Mutating a minibinder against ribosomal RNA small subunit methyltransferase G

The target, from Actinomycetota: MTSIRDPDEARRVHLDQSLVALEVVRRFSGPIIDVGSGGGAPGIPLAAALPDRQVTLLEANGRKCAFLREAAAEFPNVTVAQGRAEEQETDRFGVAVAKALAQPPVAAEWCLPLVAPGGAVILYVGPSADVAEASRVSGLLGGGPAEQAPGLVVLPKLERTPSGFPRRPGLAKKRPLA

The 78-residue starting binder: DEEFEKEIKELRKEYEEFQKKVENFSDEEYRAKGFPALNLLFRAMGTFLNALAEKNEEKRKKYIKKLKKILKKIKKYL

A model of the two together, with the target as the first chain:
Amino acid sequence: MTSIRDPDEARRVHLDQSLVALEVVRRFSGPIIDVGSGGGAPGIPLAAALPDRQVTLLEANGRKCAFLREAAAEFPNVTVAQGRAEEQETDRFGVAVAKALAQPPVAAEWCLPLVAPGGAVILYVGPSADVAEASRVSGLLGGGPAEQAPGLVVLPKLERTPSGFPRRPGLAKKRPLA
Amino acid sequence: DEEFEKEIKELRKEYEEFQKKVENFSDEEYRAKGFPALNLLFRAMGTFLNALAEKNEEKRKKYIKKLKKILKKIKKYL
């Protein structure tokens, strides 16, 4: 369900939200991964804005991957990867982004292991998102305190992913850390 | 720049109108024109974001021109 109350206001917030996200992404080098990309946002718009950055659209559902390959066909800097976040190599990306993936603590657990120290996770959130829970989970996964910006929660990655993470596939959702 | 702000405001209104229409395609419309329209909408968003973020006047003008061309193409699918 959208976190935005008015479709017209939602479009304006999404554009402003995307501009803030672009500004944050530019602060970090390295490849970008869009976790649970689904319909291709925000990954494909970011790839369009940043033609010199590699963008991976990570999606576990094969049917959605087929859609993403068509949606991204004209963007040479986009790769579609079928898989789960927990099964990817750790500490490989400069930025992980996620929109409508899960509640912030779960999204944080899925995204932070993917990001190398010096990078960040950017969660696209609604106005009522609980930043405190995301911050606590971030601290368990090598990240720093959550930073809030318009429509975003930003989790800086400060240290390498601790041993024991990522947990086995499915556990983050079944038994959230917060 | 007052001229840039006026152009951006007009293009934003047009972009948002087109975004709403593309996002509300019926299944039949999507099958007929969905991927071309969606691809152009993604390109427009990226170009729009670059125009808003760019401080160099010459580069901003290029993004504005590109955005206008993309929006014209999207309009043909609506």

The site includes a hydrophobic stretch (target L15, L19, I44 and P45) and a patch where target F67 and F75 flank acidic E70 and E74. The binder meets it mainly through helix 3. All structures and binding effects here come from prediction, not laboratory measurement. Each trial mutates the template, the best design so far.

Trial 1 makes E16→S in helix 1 and N39→S in helix 3. E16 has no steady contact, and N39 rests against target E74. How does predicted recognition of the target change?

Result: It improves, and this variant becomes the template. S16 grazes target R11, and S39 grazes A71, E74 and F75. Elsewhere, binder E23 gains a salt bridge to target R11, while binder L38 and M45 reach target A71 and H14. The gain may lie in these indirect adjustments.

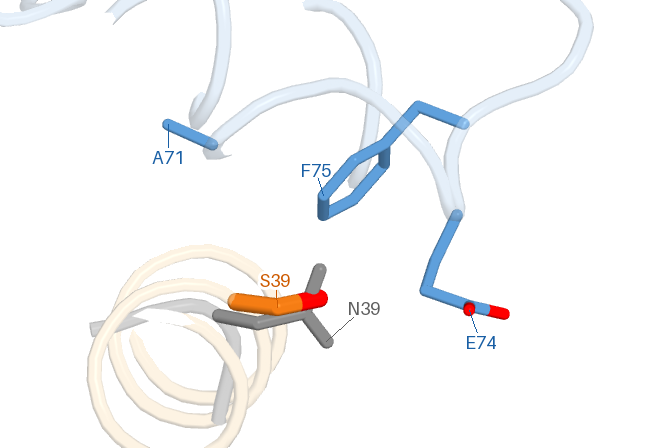
N39→S beside target A71, E74 and F75, with the old side chain gray, the new one orange and target residues blue. Here and below, any dashes link polar atoms that lie close in one sampled model; some don't hold up in repeat predictions, and the text doesn't count them.

Trial 2 makes R43→F and M45→F, both in helix 3. R43 hydrogen-bonds to the target's E74 backbone and touches F75; M45 contacts target H14, L15 and P45. Does the pair help or hurt predicted binding?

Result: It hurts badly. The binder shifts pose, with F43 against target I44, L68, A71, A72 and F75, and F45 against L15, L19 and P45. Two bulky rings may not fit the original arrangement, and phenylalanine cannot supply arginine's hydrogen bond.

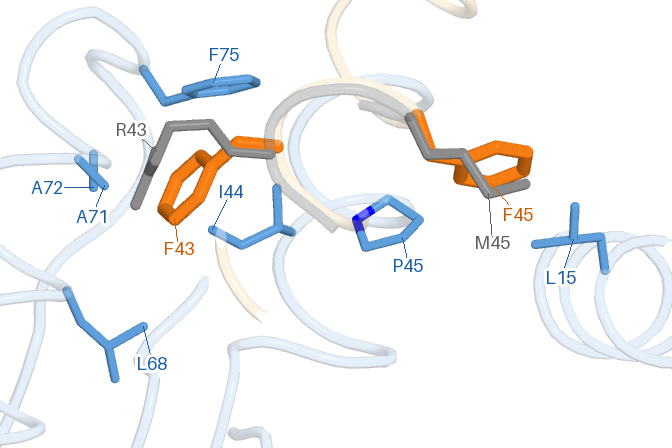
R43→F and M45→F near target L15, I44, P45, A71 and F75, with the old binder laid onto the new pose.

Trial 3 makes K20→W in helix 1 and L49→K in helix 3. K20 lies against target R11, and L49 against S18 and L19. Is the variant expected to keep, gain or lose binding?

Result: It is likely to lose a great deal. The pose changes, W20 finds no steady partner, and K49 only brushes target A48. A charge probably suits leucine's largely nonpolar seat poorly, though W20 may contribute.

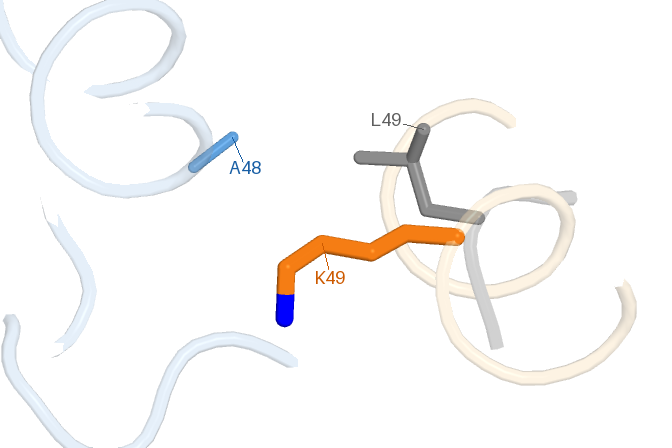
L49→K near target A48, with the old binder laid onto the new pose.

Trial 4 makes K20→Y and, in helix 3, L38→R. K20 touches target R11, and L38 covers F67 and A71. For predicted binding, is this an upgrade or a downgrade?

Result: Neither; it is a sideways move, and the template stays. Y20 still meets target R11, while R38 only skims F67. Both positions seem to allow some variation, unless the effects cancel.

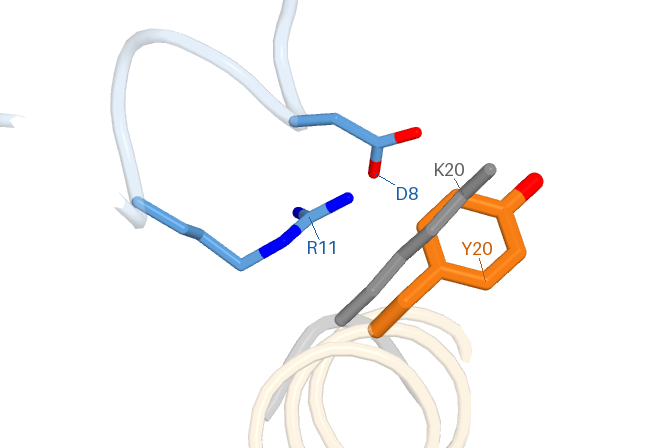
K20→Y beside target D8 and R11.

Trial 5 makes R12→K in helix 1, with L49→N. Binder R12 touches target L15 and forms a salt bridge with D16; L49 sits on target S18 and L19. What happens to modelled recognition?

Result: It suffers. In an altered pose, K12 has no steady contact and N49 hydrogen-bonds to the target's A48 backbone. That bond apparently cannot repay the lost salt bridge and packing.

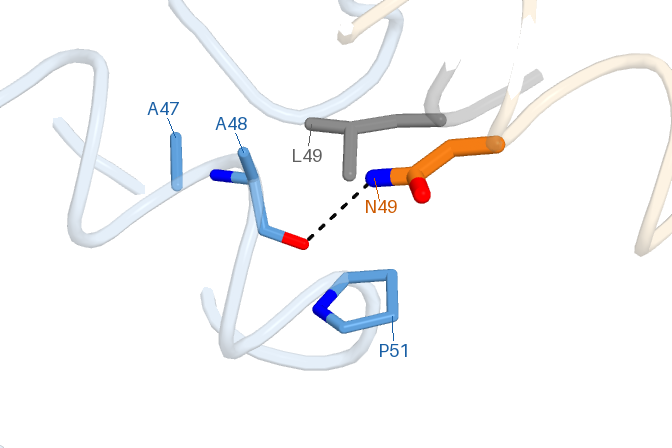
L49→N near target A47, A48 and P51, with the old binder laid onto the new pose.

Trial 6 makes L38→I and R43→E. L38 contacts target F67 and A71, and R43 engages the E74 backbone and F75. Do these mutations help or hurt in the prediction?

Result: They hurt severely, leaving no reliable pose from which to read contacts. Repulsion between E43 and target E74 is a plausible cause, but I38 is not tested alone.

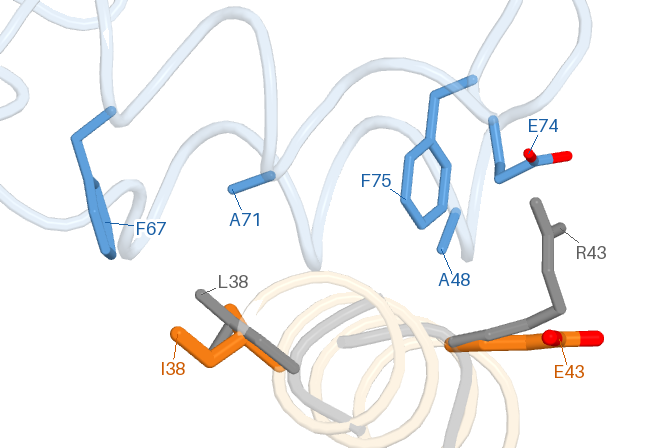
R43→E and L38→I near target A48, F67, A71, E74 and F75, with the variant laid onto the earlier pose.

Trial 7 makes S16→E and S39→R. S16 lightly touches target R11, as S39 does A71, E74 and F75. Should we expect binding to be kept, gained or lost?

Result: A gain is likely, and this becomes the template. R39 forms salt bridges with target E70 and E74, hydrogen-bonds to the E70 backbone, and lies along A71, E74 and F75. The restored E16 only grazes target R11, R12 and L15, while binder R12 gains a hydrogen bond to the target's R12 backbone. Arginine's reach and positive charge seem well matched to the acidic pair.

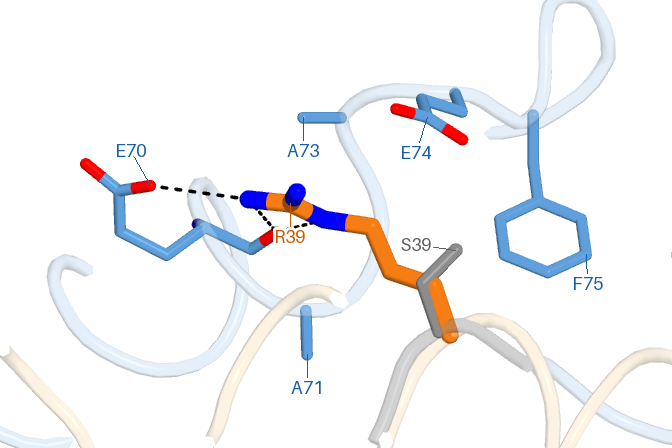
S39→R beside target E70, A71, A73, E74 and F75.

Trial 8 makes F35→L in helix 3, with L49→E. F35 rests on target F67, E70 and A71, and L49 now on L15, S18 and L19. Is this a predicted upgrade or downgrade?

Result: A steep downgrade, with no trustworthy pose. Burying glutamate against leucines is probably costly, and the smaller L35 may add to the loss.

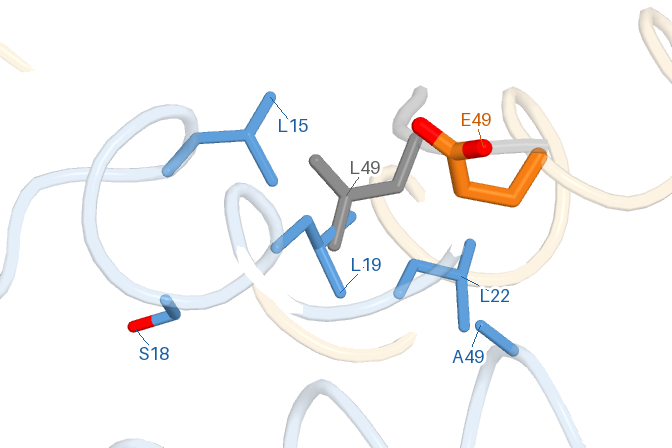
L49→E near target L15, S18, L19, L22 and A49.

Trial 9 makes F35→M and, in helix 4, E57→P. F35 contacts target F67, E70 and A71; E57 has no steady partner. How is predicted recognition affected?

Result: It looks essentially the same, so the template stays. M35 keeps the same partners and P57 has none, although binder Y30 loses target F67 and binder L38 loses A71. Position 35 evidently does not require a ring.

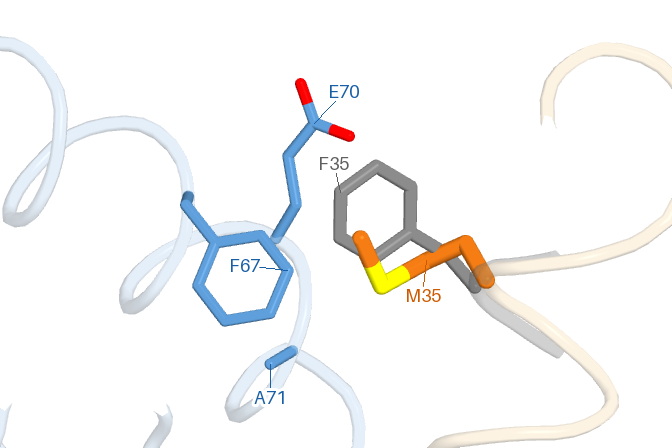
F35→M beside target F67, E70 and A71.

Trial 10 makes K20→P and L49→F. K20 now pairs with target D8 as well as touching R11; L49 contacts target L15, S18 and L19. Does this help or hurt computed binding?

Result: It hurts greatly. P20 has no steady contact, and F49 meets target S18, L22, P45 and A49. Binder Q19 and E23 lose target R11, and binder R43 loses its backbone hydrogen bond. Proline may distort helix 1, and the ring may be too large for leucine's place.

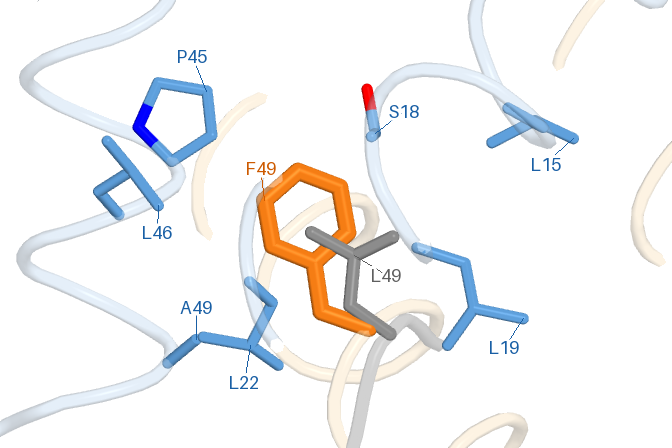
L49→F among target L15, S18, L19, L22, P45, L46 and A49.

Trial 11 makes R43→K and, in helix 3, L52→E. R43 bonds to the target's E74 backbone and touches F75; L52 leans on target L19. Is binding expected to hold, rise or fall?

Result: It is likely to fall. K43 keeps target F75 but trades the backbone bond for a salt bridge to E74. E52 still touches target L19, while binder K20 loses R11. Charge alone may not replace arginine's geometry, and glutamate is probably a poor neighbour for leucine.

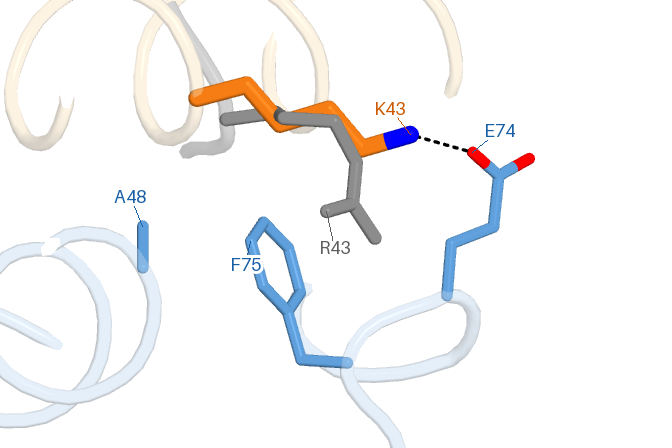
R43→K near target A48, E74 and F75.

Trial 12 makes R39→E and L52→Y. R39 bridges target E70 and E74, and L52 contacts L19. Does the prediction show an upgrade or a downgrade?

Result: A large downgrade. E39 still touches target E74 and F75, but its negative charge now sits near E74. Y52 reaches target L15 and L19, while binder L38 and M45 lose A71 and H14. Replacing attraction with repulsion is the likeliest cause.

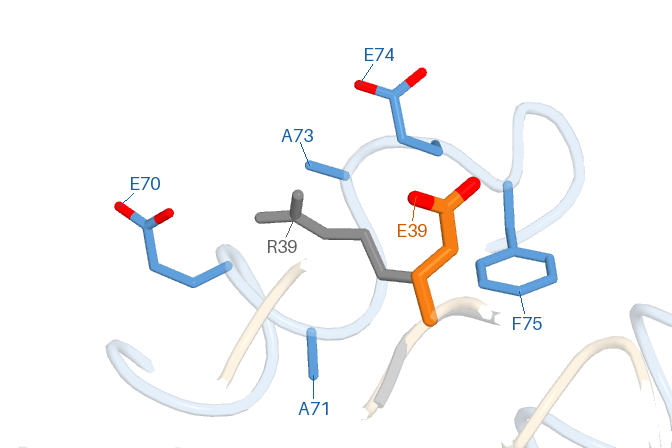
R39→E beside target E70, A71, A73, E74 and F75.

Trial 13 makes R43→M and, in helix 3, G46→Y. R43 engages the target's E74 backbone and F75; G46 just reaches target P45, A48 and A49. How does modelled recognition respond?

Result: It suffers heavily, and no dependable pose emerges. Tyrosine probably lacks room where glycine approaches the target so closely, and methionine gives up the hydrogen bond.

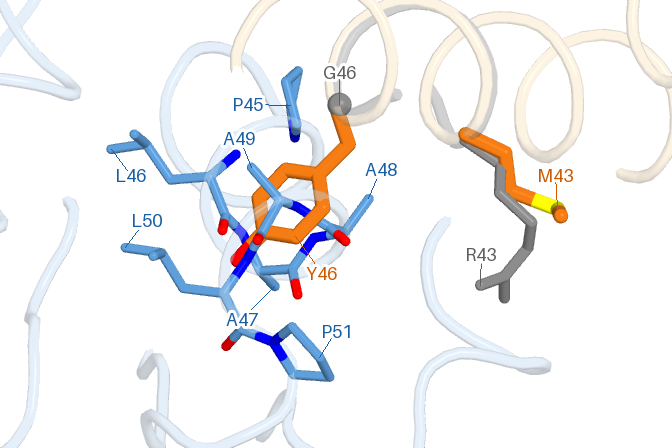
G46→Y and R43→M near target P45, A48 and A49, with the variant laid onto the earlier pose.

Trial 14 makes R39→A and R43→K. R39 pairs with target E70 and E74, and R43 bonds to the E74 backbone. Is this predicted to help or hurt?

Result: It hurts. A39 only brushes target A71, E74 and F75, and K43 forms a salt bridge with E74. Binder R12 loses its backbone bond, and binder Q19 and K20 lose target R11. One lysine and a few new contacts elsewhere apparently cannot replace both arginines.

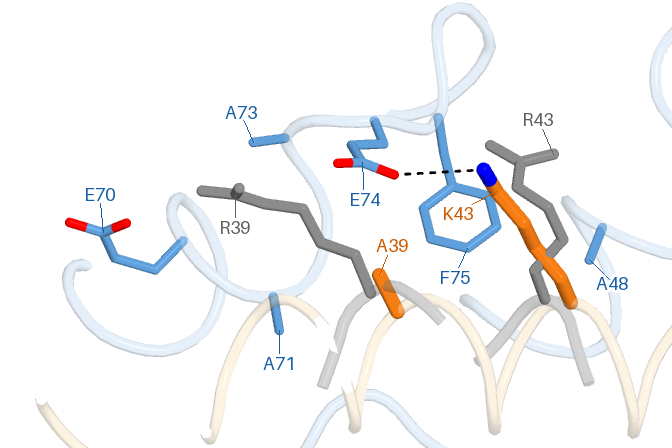
R39→A and R43→K near target A48, E70, A71, A73, E74 and F75.

Trial 15 makes Q19→E in helix 1, with R39→Q. Q19 rests on target R11, and R39 bridges E70 and E74. Is the variant expected to keep, gain or lose binding?

Result: It is likely to lose binding. Q39 retains the hydrogen bond to the target's E70 backbone but neither salt bridge, suggesting that charge matters here. E19 only grazes target R11, R12 and V13, and binder E23 loses its bridge to R11.

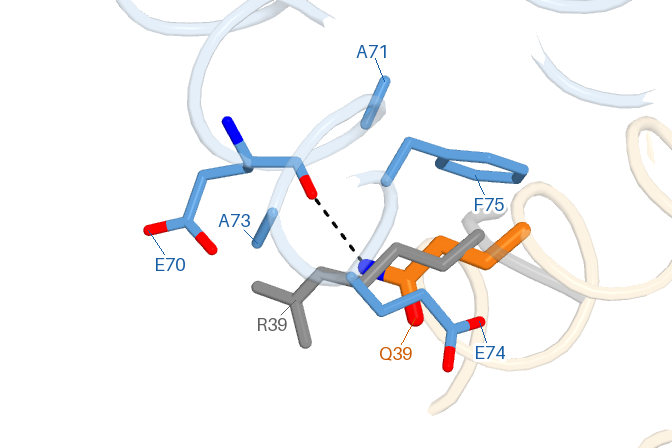
R39→Q beside target E70, A71, A73, E74 and F75.

The best design comes from trial 7. It has a confidently modelled interface and is predicted to bind better than the start, from which it differs only by N39→R: DEEFEKEIKELRKEYEEFQKKVENFSDEEYRAKGFPALRLLFRAMGTFLNALAEKNEEKRKKYIKKLKKILKKIKKYL

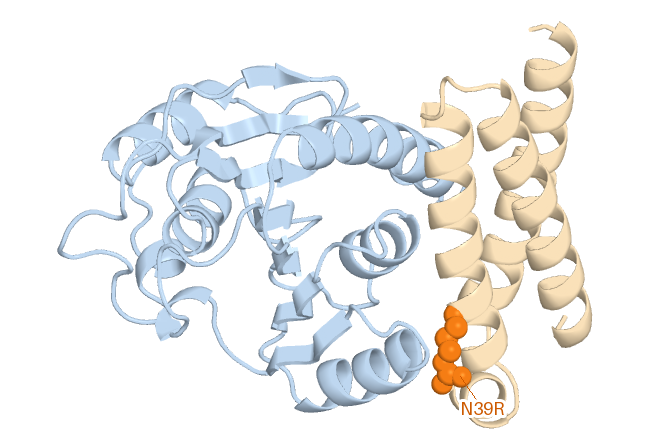
The final complex, with the target pale blue, the binder pale orange and the side chain that differs from the start as orange spheres.

The predictions favor arginine at binder position 39, facing target E70 and E74, and at 43, bonding to the E74 backbone. They favor keeping the binder's hydrophobic face of F42, M45, F48, L49 and L52 against target L15, L19, I44 and P45, with room left by G46. The best design also retains binder N50, bonded to target R26 and A49, and the salt bridges from binder R12, K20 and E23 to target D16, D8 and R11. Binder positions 35 and 38, over target F67, appear more forgiving.

Because the mutations come in pairs, individual blame is uncertain. Still, the predictions disfavor acids at binder 39 or 43, polar or aromatic replacements for L49 and L52, bulk at 46 and proline at 20.